An exposed protein surface that mixes tryptophans and other nonpolar side chains with lysines and arginines poses a double problem: a binder must cover the greasy groups without stranding the charges away from water. The target here, the COX assembly mitochondrial protein from Cyclophyllidea, presents such a site, mostly on helices. All structures and outcomes below come from computation, not measurement.

Target sequence: MGNFLFKSDTLDFAVLPSEKIEGPLGLGFPDDDRLNNVEKETLIPALCMQHVRRNHCAKEWGELAECSKKWHWASVALCRKMFDDSMNCSKKILSDPEFQEEMRKRYLELRATYRSTGIEPKY

Starting minibinder, 87 residues: MEEEEIKEEIKIFKEEVKKLVKRAKKSSNKESKKELLDDFDFFLFIVELIREEGGSDGSFLADVAEEMLIRILEELLDIDEDEEEEQ

Predicted starting complex, target first:
């Protein structure tokens, strides 16, 4: 957890194991609800943090981003309050079991779409 | 920008890193070390934001700063028995 690598609007399903080459397009079965360690520890957490940043804590993360654009390297001295606010908001949402279950279901829907179409869905 | 503004900002960043290292060397309990790790996470987060916004020049400085912070963090963890998220 605590992954800051939100560089893209899409999940990189190419990191899934090669033994998942069965299914309608050889990309795995769309209806499979099993999750491997990469999905549990990297892909789903990245989806969660992106969703929190864009939807639940957008104000806090936006204020931090504006502070860092103004102060650049000096942000470590001047933007700590905004970072703390962003992290406190994010931790509250990320720890909610209902949110965790909703994100797991959303991930499985995105994966099913990918396995059915071959197209990485945008989020 | 503004070479002079960047130099002043980097000077401030370096001073804050020095303060963080001094606190780390004085830290003796687990609560203090957790606060230090949170501070390192904040510094690394700022470095990542700069990398994303700064183009090729920003990426170079961000790579250097990140490596410096990681090396400092690794030395502090090697001195202590706490392994934190790695083991």
């Amino acid at each position: 957890m605590g992954n800051f690598l939100f560089k893209s609007d899409t999940l990189d399903f190419a990191v899934l194991p090669s033994e998942k080459i069965e299914g309608p397009l050889g990309l795995g079965f769309p209806d499979d609800d099993r999750l491997n360690n990469v999905e549990k520890e990297t892909l789903i957490p990245a989806l969660c943090m992106q969703h929190v940043r864009r939807n639940h804590c957008a104000k806090e993360w936006g204020e931090l981003a504006e502070c860092s654009k103004k102060w650049h390297w000096a942000s470590v001295a001047l933007c700590r309050k905004m970072f703390d606010d962003s992290m406190n908001c994010s931790k509250k949402i990320l720890s909610d079991p209902e949110f965790q279950e909703e994100m797991r279901k959303r991930y499985l829907e995105l994966r099913a779409t990918y396995r059915s179409t071959g197209i990485e869905p945008k989020y | 920008m503004e070479e002079e503004e960047i130099k002043e900002e980097i000077k401030i960043f370096k001073e804050e890193v020095k303060k963080l290292v001094k606190r780390a060397k004085k830290s003796s309990n687990k609560e203090s070390k957790k606060e230090l790790l949170d501070d390192f996470d904040f510094f690394l987060f700022i470095v990542e934001l700069i990398r994303e916004e700064g183009g090729s020049d920003g990426s170079f400085l961000a790579d250097v700063a990140e490596e410096m912070l990681i090396r400092i963090l690794e030395e502090l963890l090697d001195i202590d028995e706490d392994e934190e998220e790695e083991q």

Each design is made from, and compared with, the best so far, called the reference. Replacements are always in the binder, and target residues are marked as such.

## Design 1: D39E and F45M

D39E with F45M, both in helix 2, is predicted to preserve affinity. The longer acid keeps the salt bridge to target R80, while methionine still meets target W61 and L64 but loses target F83. The starting sequence remains the reference.

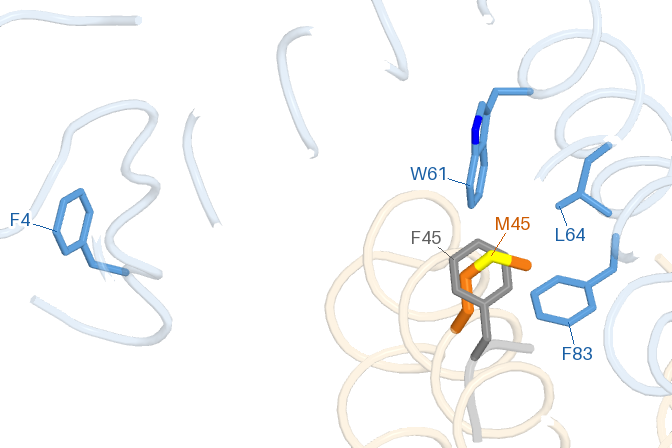
F45M near target W61, L64 and F83, with the old side chain gray, the new one orange and target residues blue. In every panel, a dashed line is a polar contact in that particular model; the text follows the consensus of the predictions, so the two can differ.

## Design 2: L61W

With L61W in helix 3, the binder is expected to be inferior. Leucine rests against target W73, whereas the variant cannot be placed with confidence. The indole may be too bulky here, and leucine stays.

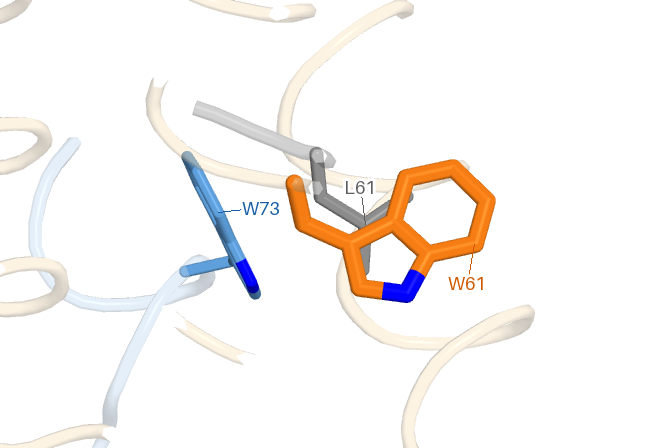
L61W beside target W73.

## Design 3: I6Y

The I6Y variant is predicted to associate far more readily than the reference. Isoleucine, in the N-terminal loop, has no consistent partner. Tyrosine lies against target H72 and hydrogen-bonds to it, while binder M1 and E9 leave that histidine. A ring with a polar tip plausibly suits the imidazole, and this design becomes the reference.

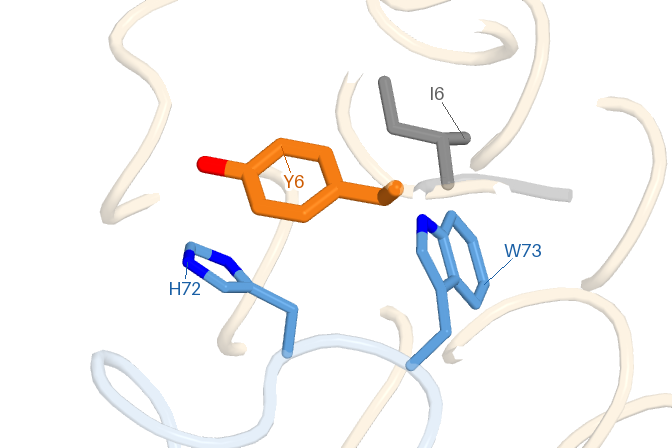
I6Y beside target H72 and W73.

## Design 4: D38Y and D41Y

D38Y with D41Y, in helix 2, is predicted to enhance affinity. Binder D38 only grazes target R80, and D41 touches target M1. Both tyrosines reach target F83 and M87. Y38 also lies along target R80 and hydrogen-bonds to target D84, while Y41 meets target L5. Covering more nonpolar surface probably helps, though neither replacement is tested alone. Both are carried forward.

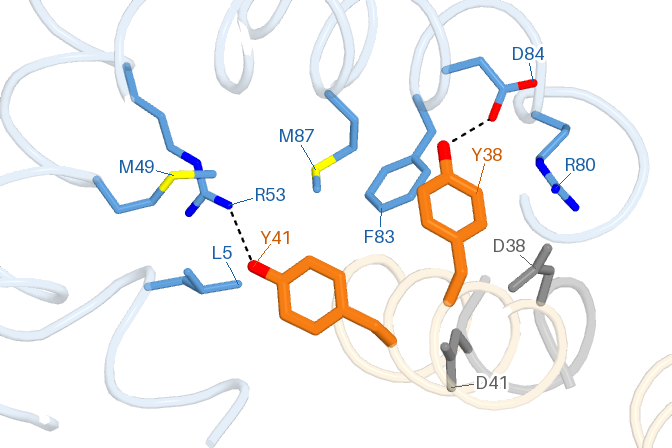
D38Y and D41Y near target L5, R80, F83, D84 and M87.

## Design 5: Y6S, E48V and E53Y

With Y6S, E48V and E53Y installed, predicted binding is weaker. Serine gives up target H72. In helix 2, valine gives up target F6, and tyrosine keeps the contact with target K69. Binder E9 picks up the histidine, but the losses may outweigh this, and the set is dropped.

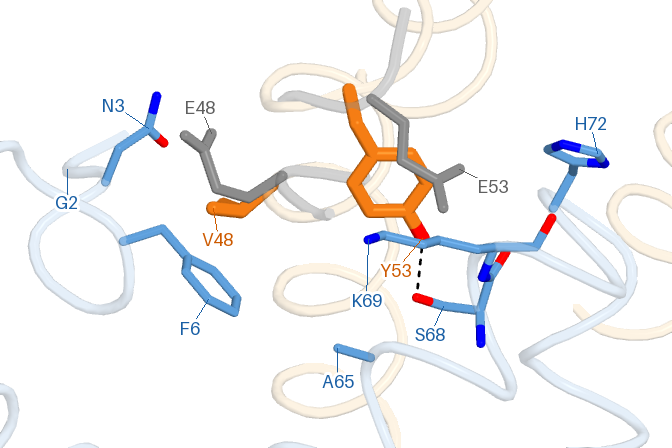
E48V and E53Y near target F6, K69 and H72.

## Design 6: E9M and I12V

The variant with E9M and I12V in helix 1 is expected to associate about as readily as the reference, which stands. Both positions keep target A74. Position 9 trades target W73 for W71 and H72, while binder Y6 moves from target H72 to W73, so contacts seem mainly to be redistributed.

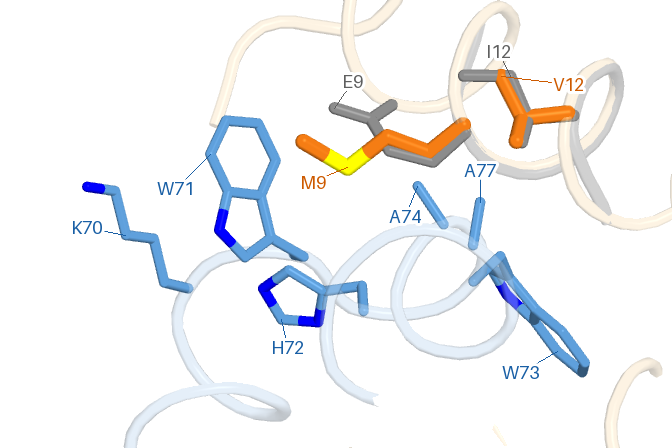
E9M and I12V near target W71, H72, W73 and A74.

## Design 7: E53I

E53I is predicted to leave affinity about unchanged and is not kept. Isoleucine retains target K69 and adds target S68, which suggests that a negative charge beside this lysine is dispensable.

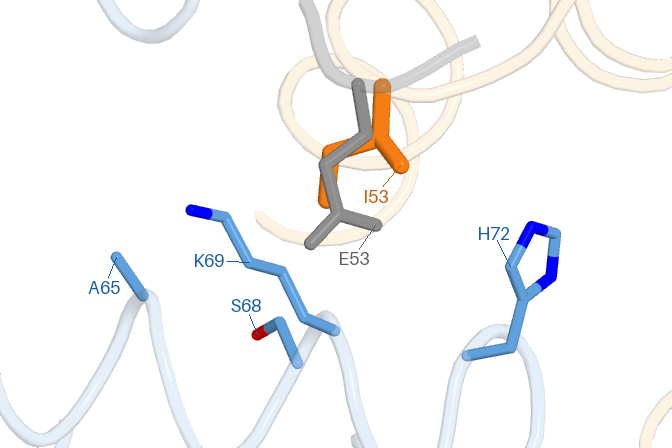
E53I beside target S68 and K69.

## Design 8: V47M and I50V

With V47M and I50V in helix 2, the binder is modelled as inferior, and neither is kept. Methionine turns a marginal contact with target W73 into a full one, valine still meets target H72 and W73, and binder L49 and E52 gain target L5. These contacts do not explain the decline.

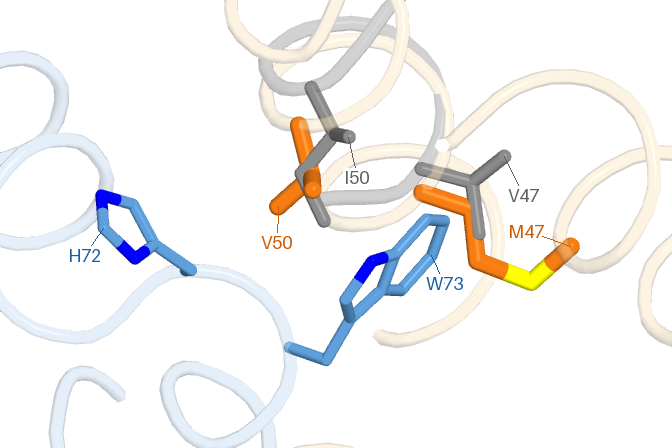
V47M and I50V beside target H72 and W73.

## Design 9: E9M

The single E9M variant is predicted to associate about as readily as the reference. Methionine keeps target A74 and exchanges target W73 for W71, while binder Y6 gains a hydrogen bond to target W73. A nonpolar side chain offers no evident advantage, so glutamate stays.

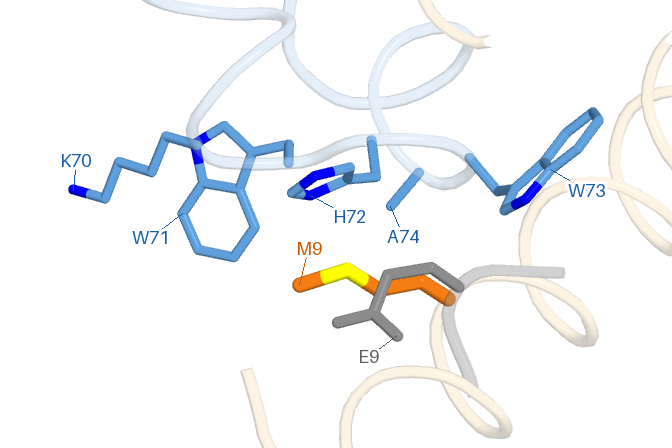
E9M near target W71, W73 and A74.

## Design 10: E2D, E9R and E48S

Together, E2D, E9R and E48S are predicted to preserve affinity. The shorter acid at loop position 2 loses its hydrogen bond to target W73, and serine only brushes target F6. Arginine meets target W71 and A74 and hydrogen-bonds to the backbone of target K70. Gains and losses may cancel, or may all be minor. The reference is unchanged.

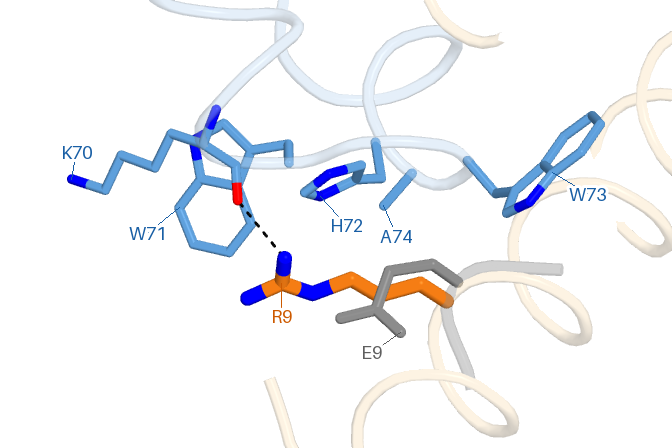
E9R near target K70, W71 and A74.

## Design 11: I10V and F43H

With I10V in helix 1 and F43H in helix 2, the binder is expected to be weaker, and both are discarded. The positions still touch target W73 and V76, respectively, while binder E9 replaces Y6 on target H72. Smaller or more polar side chains may cover this nonpolar patch less well.

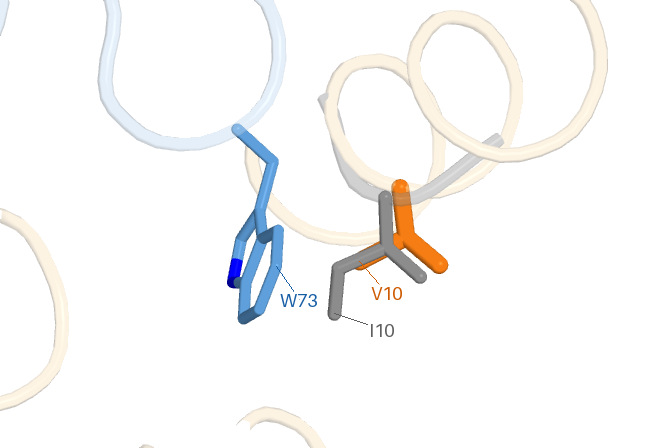
I10V beside target W73.

## Design 12: Y6N and R51L

The variant with Y6N and R51L is predicted to associate about as readily as the reference, which is retained. Asparagine loses target H72, and leucine in helix 2 loses a glancing contact with target N3. Binder E9 takes up the histidine, but it also does so in design 5, so the contacts leave unclear why losing tyrosine is tolerated here.

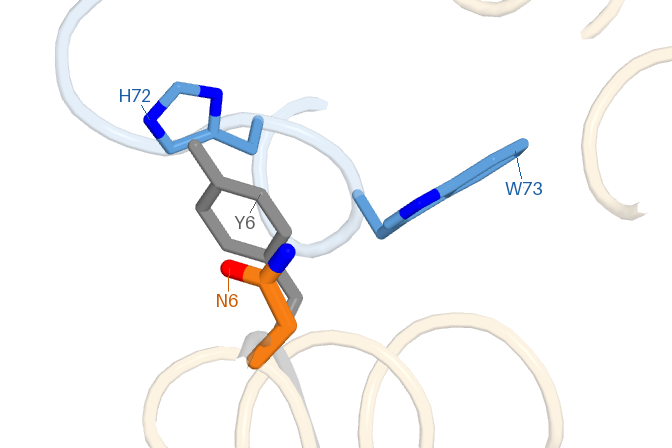
Y6N beside target H72 and W73.

## Design 13: E16Y, F45M and I50T

E16Y, F45M and I50T are predicted to reduce affinity sharply and are rejected. Position 16, in helix 1, loses target A77; position 45 loses target L5, F6 and L64; and position 50 loses target H72. Binder Y6, E9 and I10 also shed contacts, suggesting a broad loosening that cannot be assigned to one replacement.

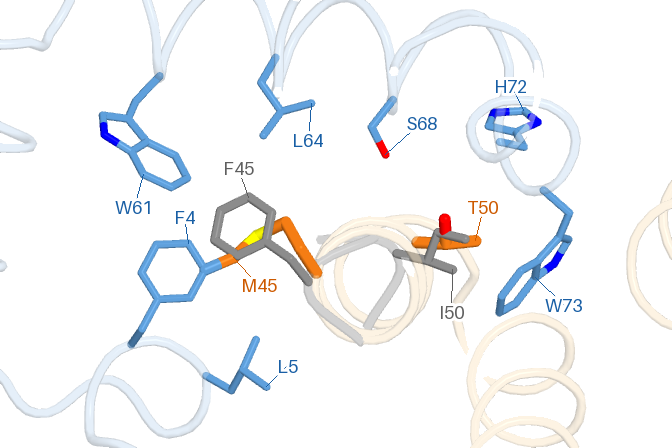
F45M and I50T near target L5, W61, L64, H72 and W73.

## Design 14: I10L

With I10L alone, the binder is predicted to be inferior, so isoleucine stays. Leucine still touches target W73, but binder E9 shifts from that residue to target H72, which binder Y6 leaves. Since the two side chains are isomers, shape probably matters here beyond hydrophobicity.

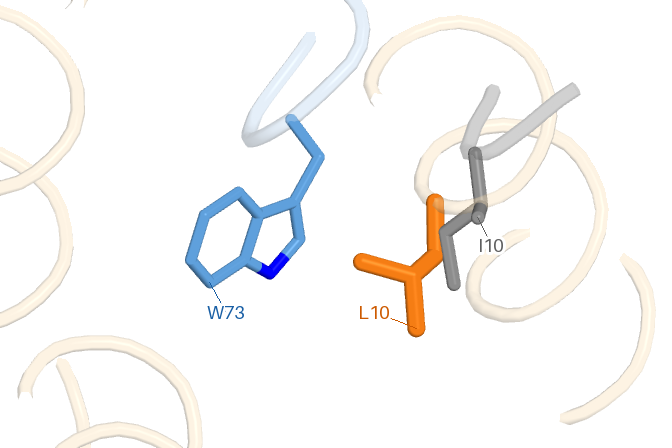
I10L beside target W73.

## Design 15: E2Y and L61M

The variant with E2Y and L61M is expected to associate about as readily as the reference and is not adopted. Tyrosine preserves the hydrogen bond to target W73, and methionine settles against that ring, which leucine only skims in the reference. A flexible chain apparently fits position 61 more easily than tryptophan.

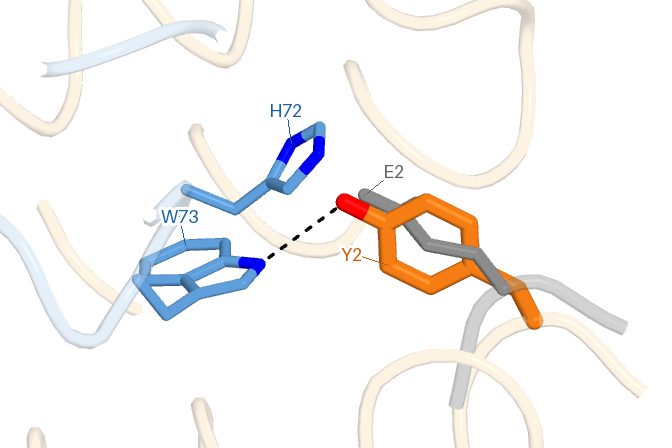
E2Y beside target H72 and W73.

## Design 16: E9I, I10T and F42S

E9I, I10T and F42S are predicted to reduce affinity greatly, and none is kept. In the reference, positions 9 and 10 touch target W73, and F42 spans target V76, C79, R80 and F83. The variant has no reliable modelled placement. Putting small polar groups at positions 10 and 42 is a plausible cause, but the effects are not separated.

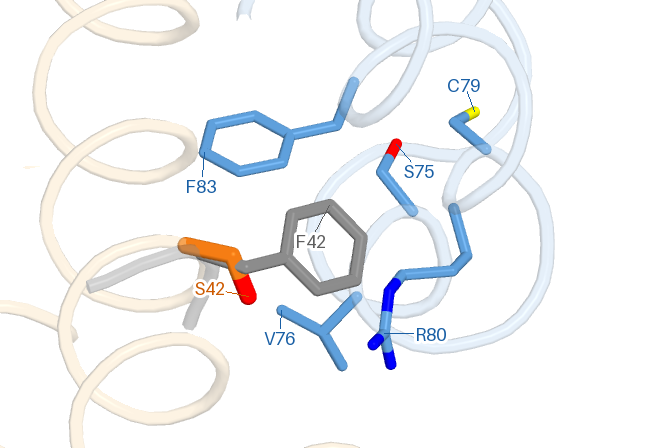
F42S near target V76, C79, R80 and F83.

## Design 17: F45T, I50Q and E81M

With F45T, I50Q and E81M installed, the binder is predicted to be superior and becomes the reference. Threonine keeps only target W61 and F83. Glutamine still lies against target H72 and W73, and adds hydrogen bonds to the side chain of target S68 and the backbones of target S68 and H72. Loop position 81 has no consistent partner before or after, while binder V47 and L49 gain target W73 and A65, respectively. The hydrogen bonds are a likely contributor, though no design isolates I50Q.

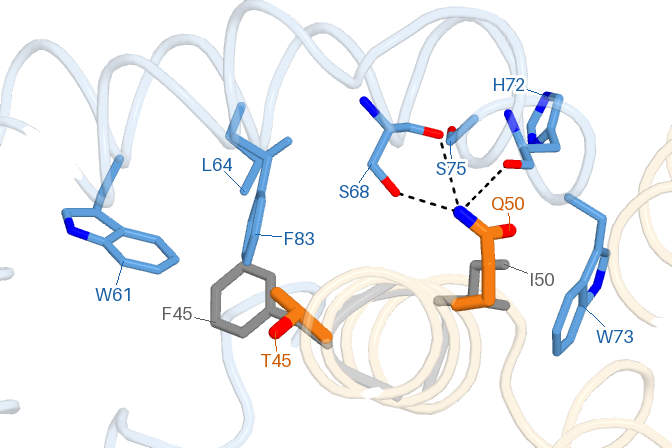
F45T and I50Q near target W61, S68, H72, W73 and F83.

## The resulting binder

Design 17 is the best overall and is predicted to bind far better than the start. It carries I6Y, D38Y, D41Y, F45T, I50Q and E81M.

Final sequence: MEEEEYKEEIKIFKEEVKKLVKRAKKSSNKESKKELLYDFYFFLTIVELQREEGGSDGSFLADVAEEMLIRILEELLDIDMDEEEEQ

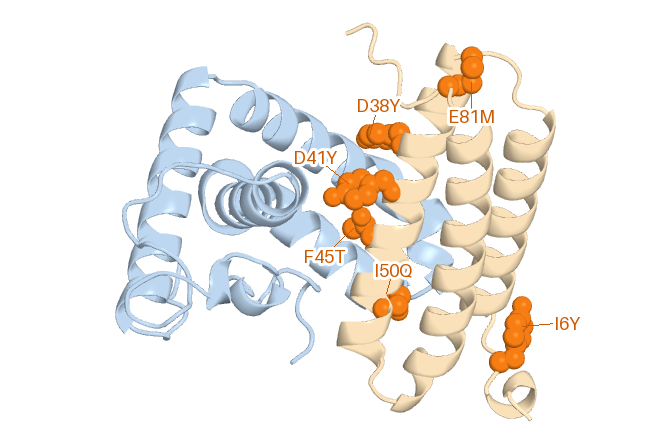
The whole final complex, with the target pale blue, the binder pale orange and side chains that differ from the start as orange spheres.

## What the target wants

The predictions favor a nonpolar center, with binder I10 and F13 on target W73, and binder F42, F43 and I46 around target V76. Beside it, binder D39 pairs with target R80. Tyrosines at 38 and 41 are favored as a pair, covering target F83 and M87 and, in the final model, hydrogen-bonding to target D84 and R53. Tyrosine is also strongly preferred to isoleucine at 6, although asparagine is tolerated alongside R51L. Glutamine at 50, which reaches the target backbone, is favored in combination with F45T and E81M.

Positions 2, 9 and 53 accept some quite different side chains without predicted gain. The predictions argue against leucine at 10 and tryptophan at 61. From combined replacements only, they also disfavor valine or threonine at 10 or 50, and polar substitutes for the phenylalanines at 42 and 43.